Q: The target is the cyclin-dependent kinases regulatory subunit from Pleistophoridae, possibly one domain of it: MKPQKVFYSDPYETNDYIYRHVIIPKSTVQSLPEKLLNESEWRALGLEMSVGWEHYMIHKPERHVLLFRKKK

The starting design is an 84-residue minibinder: SRRELIERAVEIAERMLKEQNTEALKRVYLNAKYVRETDDPEEMMAALIVILNILRPQKKYIKNKEDYKEIVKIIEELLEELEQ

In silico complex, binder last:
Amino acid sequence: MKPQKVFYSDPYETNDYIYRHVIIPKSTVQSLPEKLLNESEWRALGLEMSVGWEHYMIHKPERHVLLFRKKK
Amino acid sequence: SRRELIERAVEIAERMLKEQNTEALKRVYLNAKYVRETDDPEEMMAALIVILNILRPQKKYIKNKEDYKEIVKIIEELLEELEQ
Repeated sequence: MKPQKVFYSDPYETNDYIYRHVIIPKSTVQSLPEKLLNESEWRALGLEMSVGWEHYMIHKPERHVLLFRKKK
Repeated sequence: SRRELIERAVEIAERMLKEQNTEALKRVYLNAKYVRETDDPEEMMAALIVILNILRPQKKYIKNKEDYKEIVKIIEELLEELEQ
């Protein structure tokens, strides 16, 4: 198994949520359905984040950029 | 107005990219243009947050400090409006 080259942004904090984006290889996103991933699905990609993070929106201008948020 | 702030952010993002052709600033400009193009406030908010997540770690690397300060302020103002 080859490790994926993944980039995790610093978080952006609002009153209710922390937000971050995660950049995955474009080849990886090509094999994914165009829908929100549940926790087991994005962990299966090799992403490692604490409990409570959710893939909350498809980022249309950059499909390989996964948008996450976590309730505070 | 919201539209005027968005157009100003796009203008600044373009100018910053022309001065420093970096991947980070390419992404800032791309996302700023998307904020202008989308009608969905949730998509607008998400793209604005992506821009801030790119810009804040880049503070010391951006040559035009006035453009940096202005675009960050504009993005924060837009987010404050959208979070209401």

Where do they meet?

A: Everything said here about structure and binding comes from computed predictions, not measurements. The site spans strands and loops. On binder helix 2, Arg27, Leu30, Asn31 and Tyr34 meet the target loop from His59 to Glu62. Helix 3 reaches the target's strand residues Tyr19 and His21 and loop residues Ser9, Asp10, Tyr12 and Lys60. Helix 4 touches target Tyr12 and Thr14. Each step modifies the incumbent, the best design so far.

Q: Does E42D cost us anything in binding?

A: No, predicted binding holds. Binder Glu42, on helix 3, only grazes target Met57, and the shorter aspartate does the same with the same charge. A tie leaves the starting design as the incumbent.

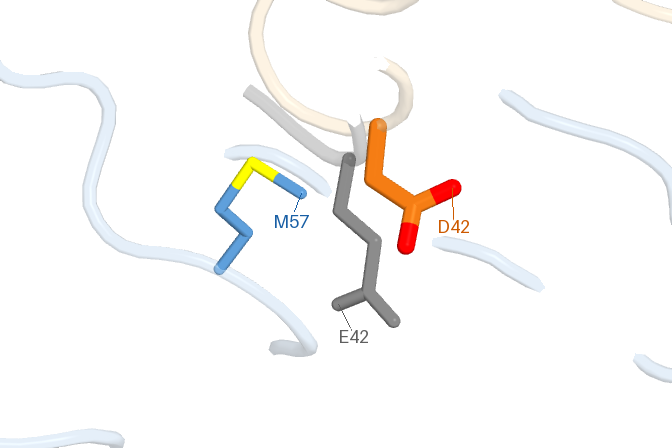
E42D is shown by target Met57, with the old side chain gray, the new one orange and the target residue blue. These views use one predicted model apiece and draw its polar contacts as dashes; only those that persist from model to model count as bonds in the text.

Q: Is the E43L/V50F variant worse at binding than the incumbent?

A: Yes, it is predicted to be worse, and is dropped. On binder helix 3, Leu43 trades glutamate's salt bridge with target Lys60 for contact with Met57. Binder Val50 rests against target His21, while the larger phenylalanine also reaches His59 and Val65. Binder Tyr34 loses contact with target Lys60. The ring may be too bulky, but this step cannot separate the two substitutions.

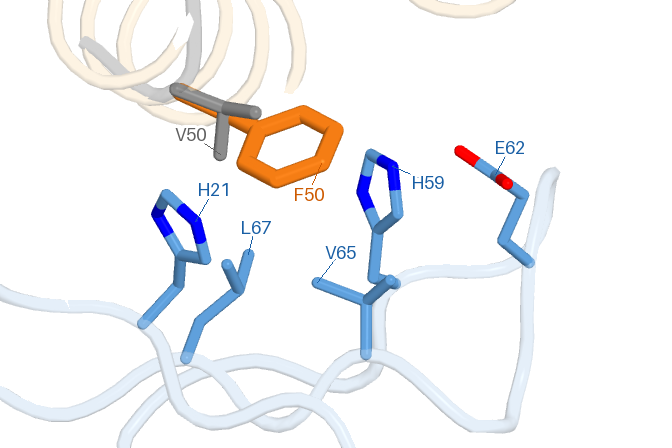
V50F is shown with target His21, His59, Glu62, Val65 and Leu67.

Q: Is N31D/M45S deleterious to binding?

A: No, it is computed to be neutral, so the incumbent stays. Binder Asn31 hydrogen-bonds to target His59 and Glu62; aspartate keeps the first bond but puts a negative charge near Glu62. On helix 3, Ser45 gives up methionine's contact with target Tyr19. Binder Arg27 gains packing against target Glu62, which might offset these losses.

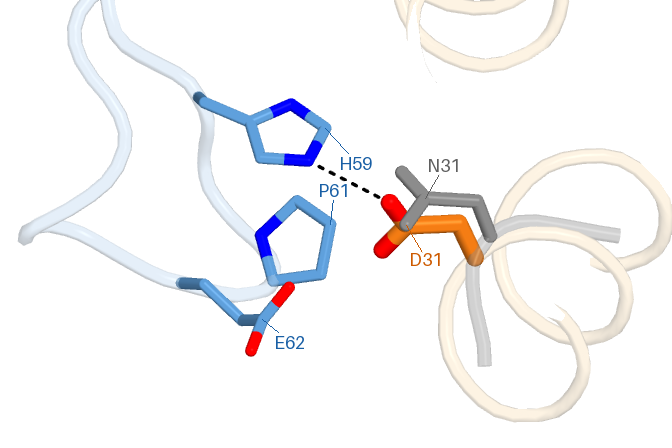
N31D is shown with target His59, Pro61 and Glu62.

Q: Does E43M/I49V cost us any binding?

A: No cost is predicted, and no gain to carry forward. Binder Met43 lies against target Met57 instead of pairing with Lys60. Shortening binder Ile49 to valine keeps target Tyr12 in reach but loses Tyr19. The salt bridge appears dispensable, which casts some suspicion on Phe50 in the earlier pair.

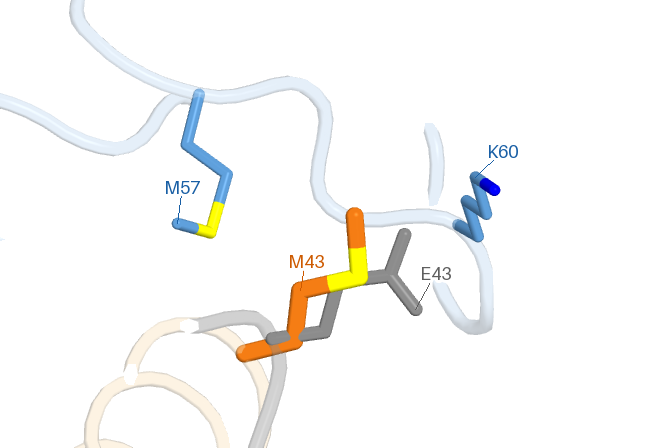
E43M is shown with target Met57 and Lys60.

Q: Is the Y34L variant worse than the incumbent?

A: No, their modelled binding is comparable, and tyrosine stays. Binder Tyr34 covers target Lys60 and Pro61, whereas leucine reaches only Pro61. Binder Arg27 again adds packing with target Glu62. A smaller nonpolar side chain seems sufficient beside the proline.

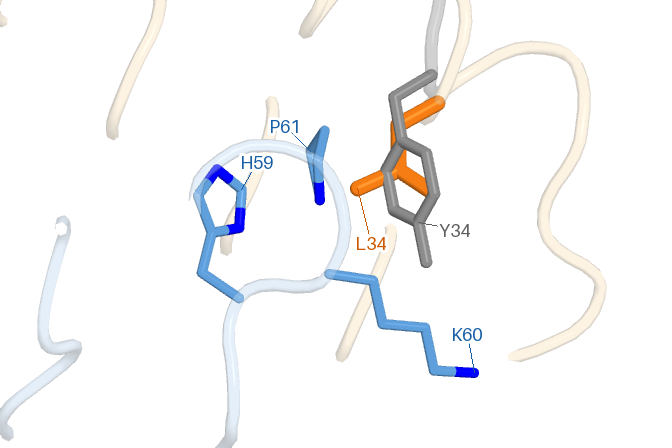
Y34L is shown with target His59, Lys60 and Pro61.

Q: Is I49L/N53I deleterious to binding?

A: No, it is predicted to be advantageous and becomes the incumbent. Binder Asn53, on helix 3, hydrogen-bonds to target Ser9 and the Asp10 backbone. Isoleucine instead nestles against target Tyr12, Tyr19, Arg20 and His21. Binder Leu49 touches both tyrosines, as Ile49 does. Binder Met45, Leu79 and Glu83 lose their respective packing with target Tyr19, Tyr12 and Thr14. Covering aromatic surface plausibly pays more than hydrogen bonds for which water competes, though the credit belongs to the pair.

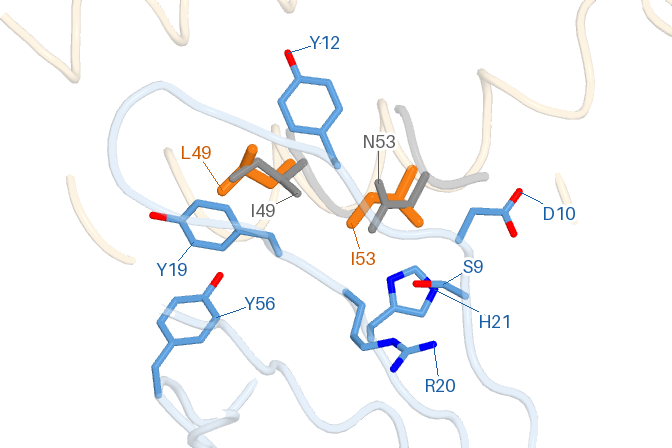
I49L/N53I is shown with target residues including Ser9, Asp10, Tyr12, Tyr19, Arg20 and His21.

Q: Does L49I/I53E cost us anything?

A: Yes, predicted binding falls, so the binder keeps Leu49 and Ile53. Restoring binder Ile49 preserves contact with both target tyrosines. Binder Glu53 touches target Ser9, Arg20 and His21 and hydrogen-bonds to the histidine, but leaves Tyr12 and Tyr19. This fits a preference for a nonpolar residue at 53, although position 49 again changes alongside it.

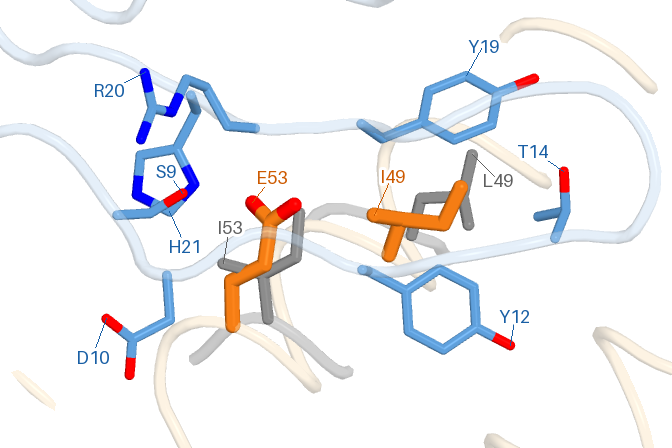
L49I/I53E is shown with target residues including Ser9, Tyr12, Tyr19, Arg20 and His21.

Q: Is the E83S variant worse at binding than the incumbent?

A: No, they are predicted to be comparable, and glutamate stays. In the incumbent, binder Glu83, near the end of helix 4, only brushes target Thr14. Serine has no lasting target contact, so little is given up.

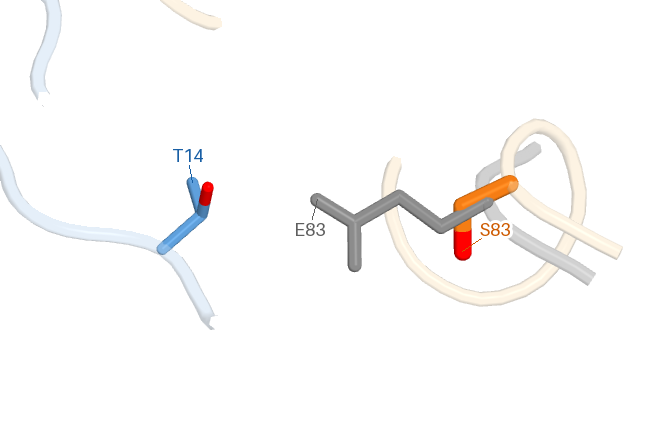
E83S is shown with target Thr14.

Q: Is L52I deleterious?

A: No, it improves computed binding and joins I49L/N53I in the incumbent. Either side chain at this helix 3 position leans on target Tyr12. With isoleucine, binder Leu79 regains target Tyr12 and binder Glu83 regains target Thr14. Branching closer to the backbone may help helix 4 settle against the target, but that is an inference.

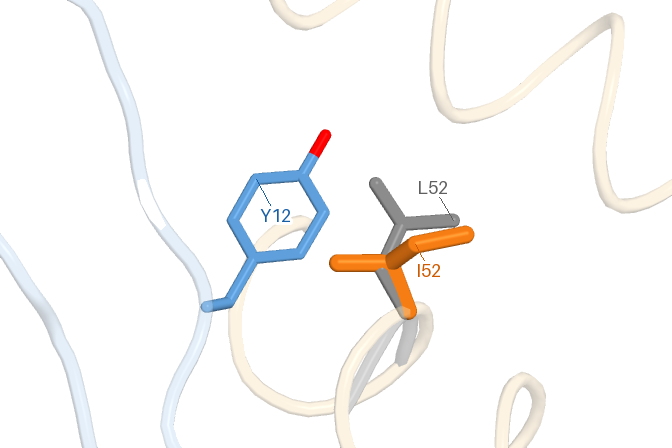
L52I is shown with target Tyr12.

Q: Does A9M cost us any binding?

A: No, binding is expected to hold, and the incumbent is unchanged. Neither alanine nor methionine at this position on binder helix 1 makes a stable contact with the target.

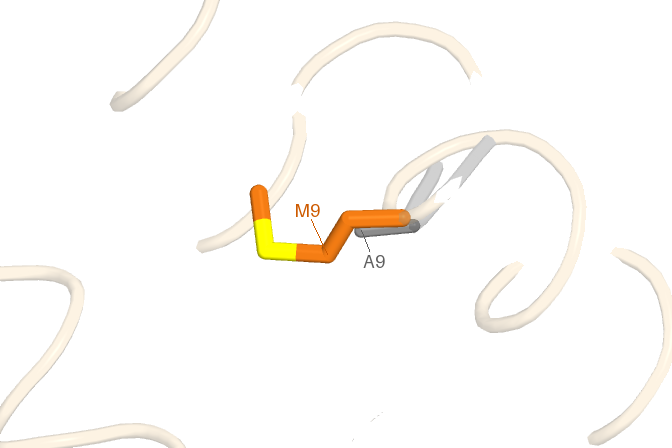
A9M is shown, with no target residue near enough to draw.

Q: Is the N31Y variant worse than the incumbent?

A: Yes, its predicted binding is far worse, so asparagine stays. Binder Tyr31 still hydrogen-bonds to target His59 and Glu62, and also presses against both and Pro61. Elsewhere, binder Arg27 loses a hydrogen bond to target His21, and binder Val50 loses contact with target His59. The large ring may wedge the surfaces out of their fit, whereas the similarly small aspartate is tolerated in place of asparagine.

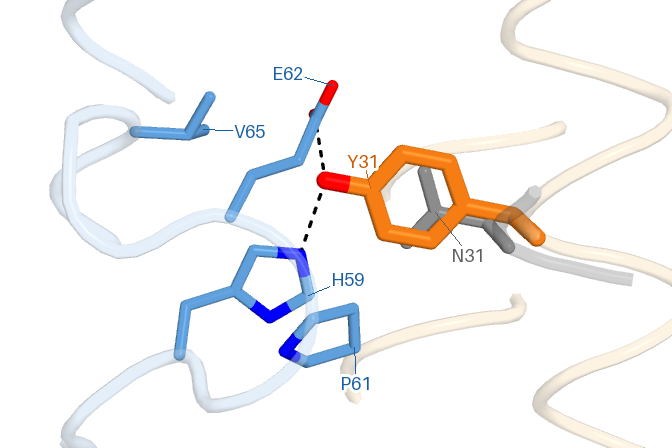
N31Y is shown with target His59, Pro61, Glu62 and Val65.

Q: Is R27M/L79V deleterious to binding?

A: No, it is modelled as neutral and is not carried forward. Binder Arg27 hydrogen-bonds to target His21 and lies along Glu62, forming a salt bridge; methionine exchanges all that for nonpolar contact with target Ile23. Binder Val79 only skims target Tyr12 and Thr14, where leucine sits against Tyr12. Binder Leu30 gains target Pro61, while binder Glu83 nears the like-charged target Asp16. New packing may balance the losses.

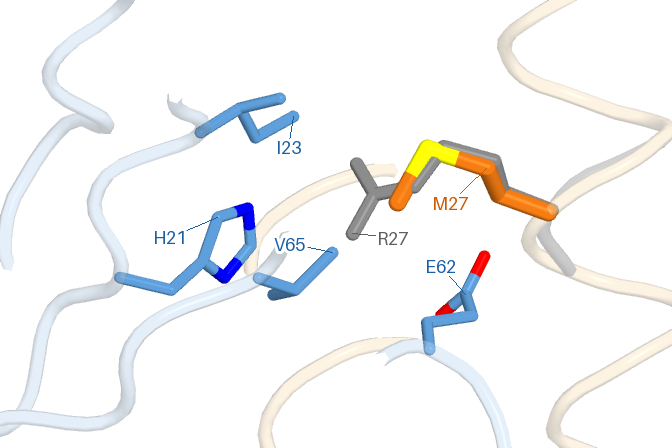
R27M is shown with target His21, Ile23, Glu62 and Val65.

Q: Does I54Y/E83L cost us anything?

A: Yes, a great deal of predicted binding is lost, and the pair is dropped. Binder Ile54, on helix 3, hardly reaches target His21, while tyrosine meets Ile23. Binder Leu83 keeps the contact with target Thr14. Binder Ile53 loses target Tyr19 and Arg20, and binder Arg27 shifts its hydrogen bond from target His21 to His64. Bulk at 54 could be displacing its neighbour, though neither substitution is tested alone.

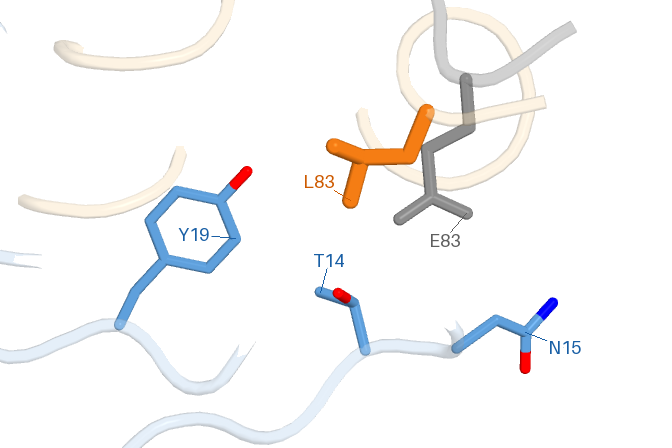
E83L is shown with target Thr14, Asn15 and Tyr19.

Q: Is the R27D/L30D variant worse at binding than the incumbent?

A: Yes, it is computed to be worse and is set aside. Binder Asp27 loses arginine's bonds to target His21 and Glu62 and faces that glutamate with a like charge. Binder Asp30 gives up leucine's contact with the same glutamate. Binder Ile53 also loses target Tyr19, while binder Glu83 meets target Asn15 and nears Asp16. Since the Met27 variant manages without the salt bridge, repulsion or lost packing is the likelier cause.

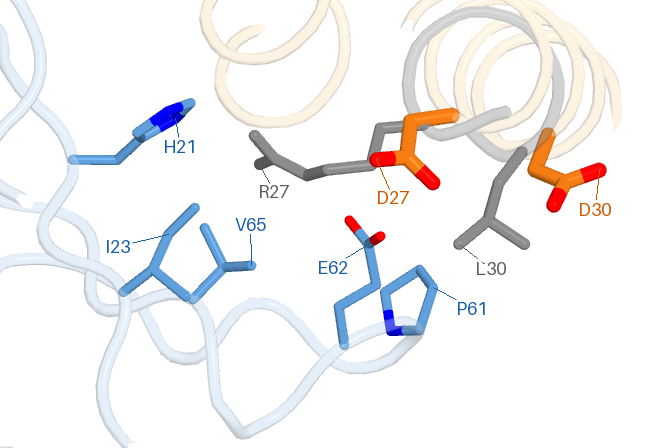
R27D/L30D is shown with target His21, Ile23, Pro61, Glu62 and Val65.

Q: Is A46T deleterious to binding?

A: Yes, it is predicted to be deleterious, so alanine stays. Binder Ala46, on helix 3, sits against target Met57. Threonine keeps that contact, adds target Leu67 and hydrogen-bonds to Tyr56, and binder Val50 gains target His21. However, binder Arg27 loses its bond to that histidine, binder Ile53 loses target Arg20, and binder Glu83 moves from target Thr14 to Asn15. Even modest extra bulk here seems to shift the wider interface.

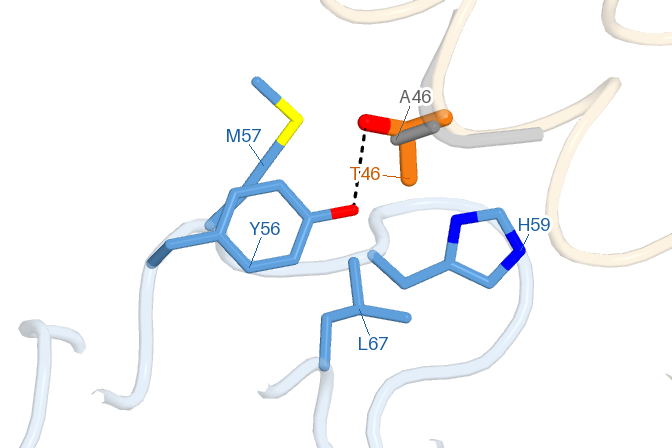
A46T is shown with target Tyr56, Met57, His59 and Leu67.

Q: Does E42W/E83Q cost us any binding?

A: No, modelled binding holds, and the incumbent stands. Despite its size, binder Trp42 only grazes target Met57, just as glutamate does. Binder Gln83 keeps the contact with target Thr14. Neither position appears to need its negative charge.

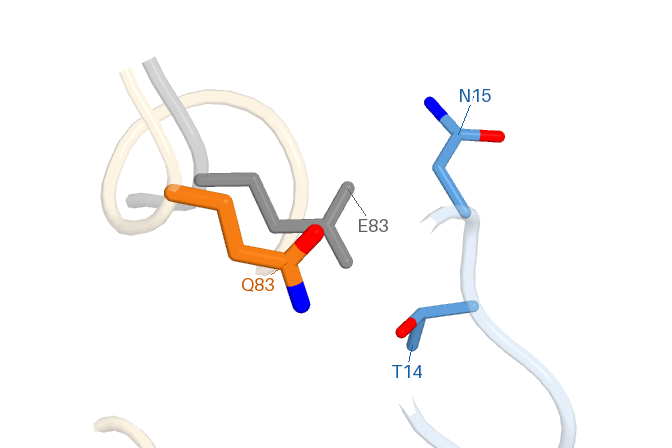
E83Q is shown with target Thr14 and Asn15.

Q: Is the E43D variant worse than the incumbent?

A: No, their predicted binding is comparable, so glutamate remains. Binder Asp43 keeps the salt bridge to target Lys60 but, being shorter, no longer lies along the lysine. That packing seems to matter little.

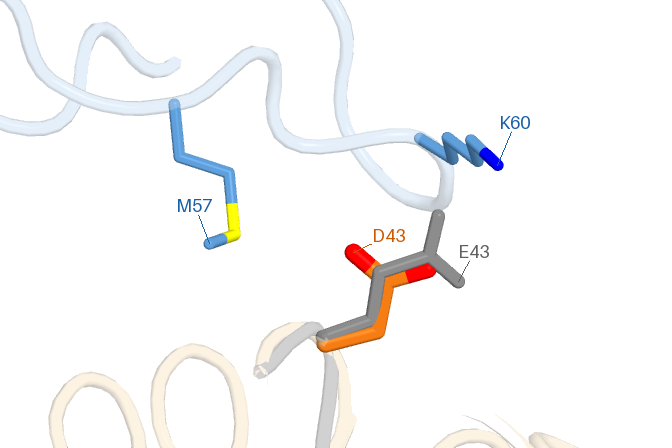
E43D is shown with target Met57 and Lys60.

Q: Is L79T deleterious?

A: No, it is computed to be neutral, and leucine stays. The smaller, more polar binder Thr79 loses contact with target Tyr12, and binder Glu83 approaches the like-charged target Asp16. This suggests that the regained Leu79 contact does not by itself explain the benefit of L52I.

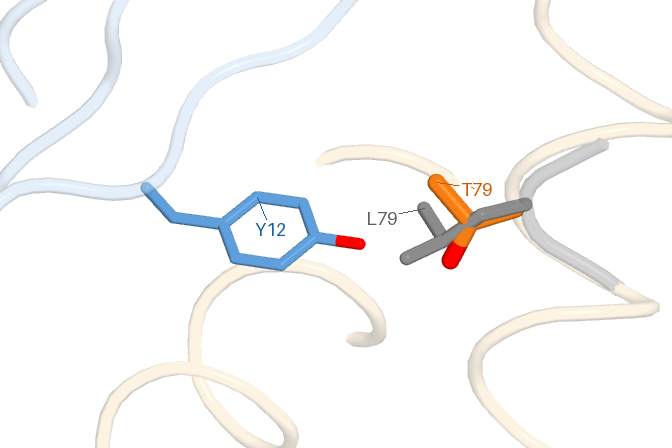
L79T is shown with target Tyr12.

Q: Which design is best overall?

A: The one carrying I49L/L52I/N53I. It is predicted to bind far better than the start, and its interface is modelled with confidence. Its sequence is: SRRELIERAVEIAERMLKEQNTEALKRVYLNAKYVRETDDPEEMMAALLVIIIILRPQKKYIKNKEDYKEIVKIIEELLEELEQ

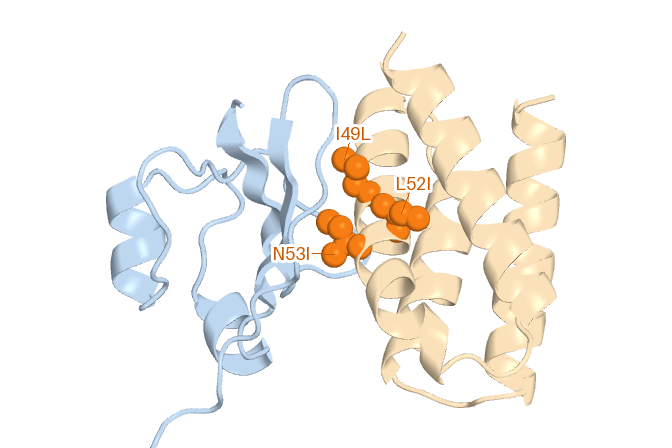
The whole complex is shown with the target pale blue, the binder pale orange and the I49L/L52I/N53I side chains as orange spheres.

Q: What does this target want from a binder?

A: The predictions favor aliphatic side chains on helix 3 against the target's aromatic patch. Binder Leu49 covers target Tyr12 and Tyr19, binder Ile53 spans those rings plus target Arg20 and His21, and binder Ile52 adds to the cover of Tyr12. Shape counts too, since isoleucine outdoes leucine at 52 for reasons the contacts leave uncertain.

Along the target's His59 to Glu62 loop, they favor a compact hydrogen-bonding residue at binder position 31, supported by binder Arg27, Leu30 and Tyr34, although variants with Met27 or Leu34 do about as well. Binder position 46, against target Met57, does better as alanine than threonine. Binder positions 9, 42, 43, 79 and 83 each accept some changes without benefit.

The predictions argue against a large ring at binder position 31. With less certainty, because these substitutions come in pairs, they also disfavor aromatics at 50 and 54, acids at 27 and 30 near target Glu62, and polar residues at 53. A larger side chain can add contacts of its own while costing more elsewhere, so the fit of the whole interface is what to watch.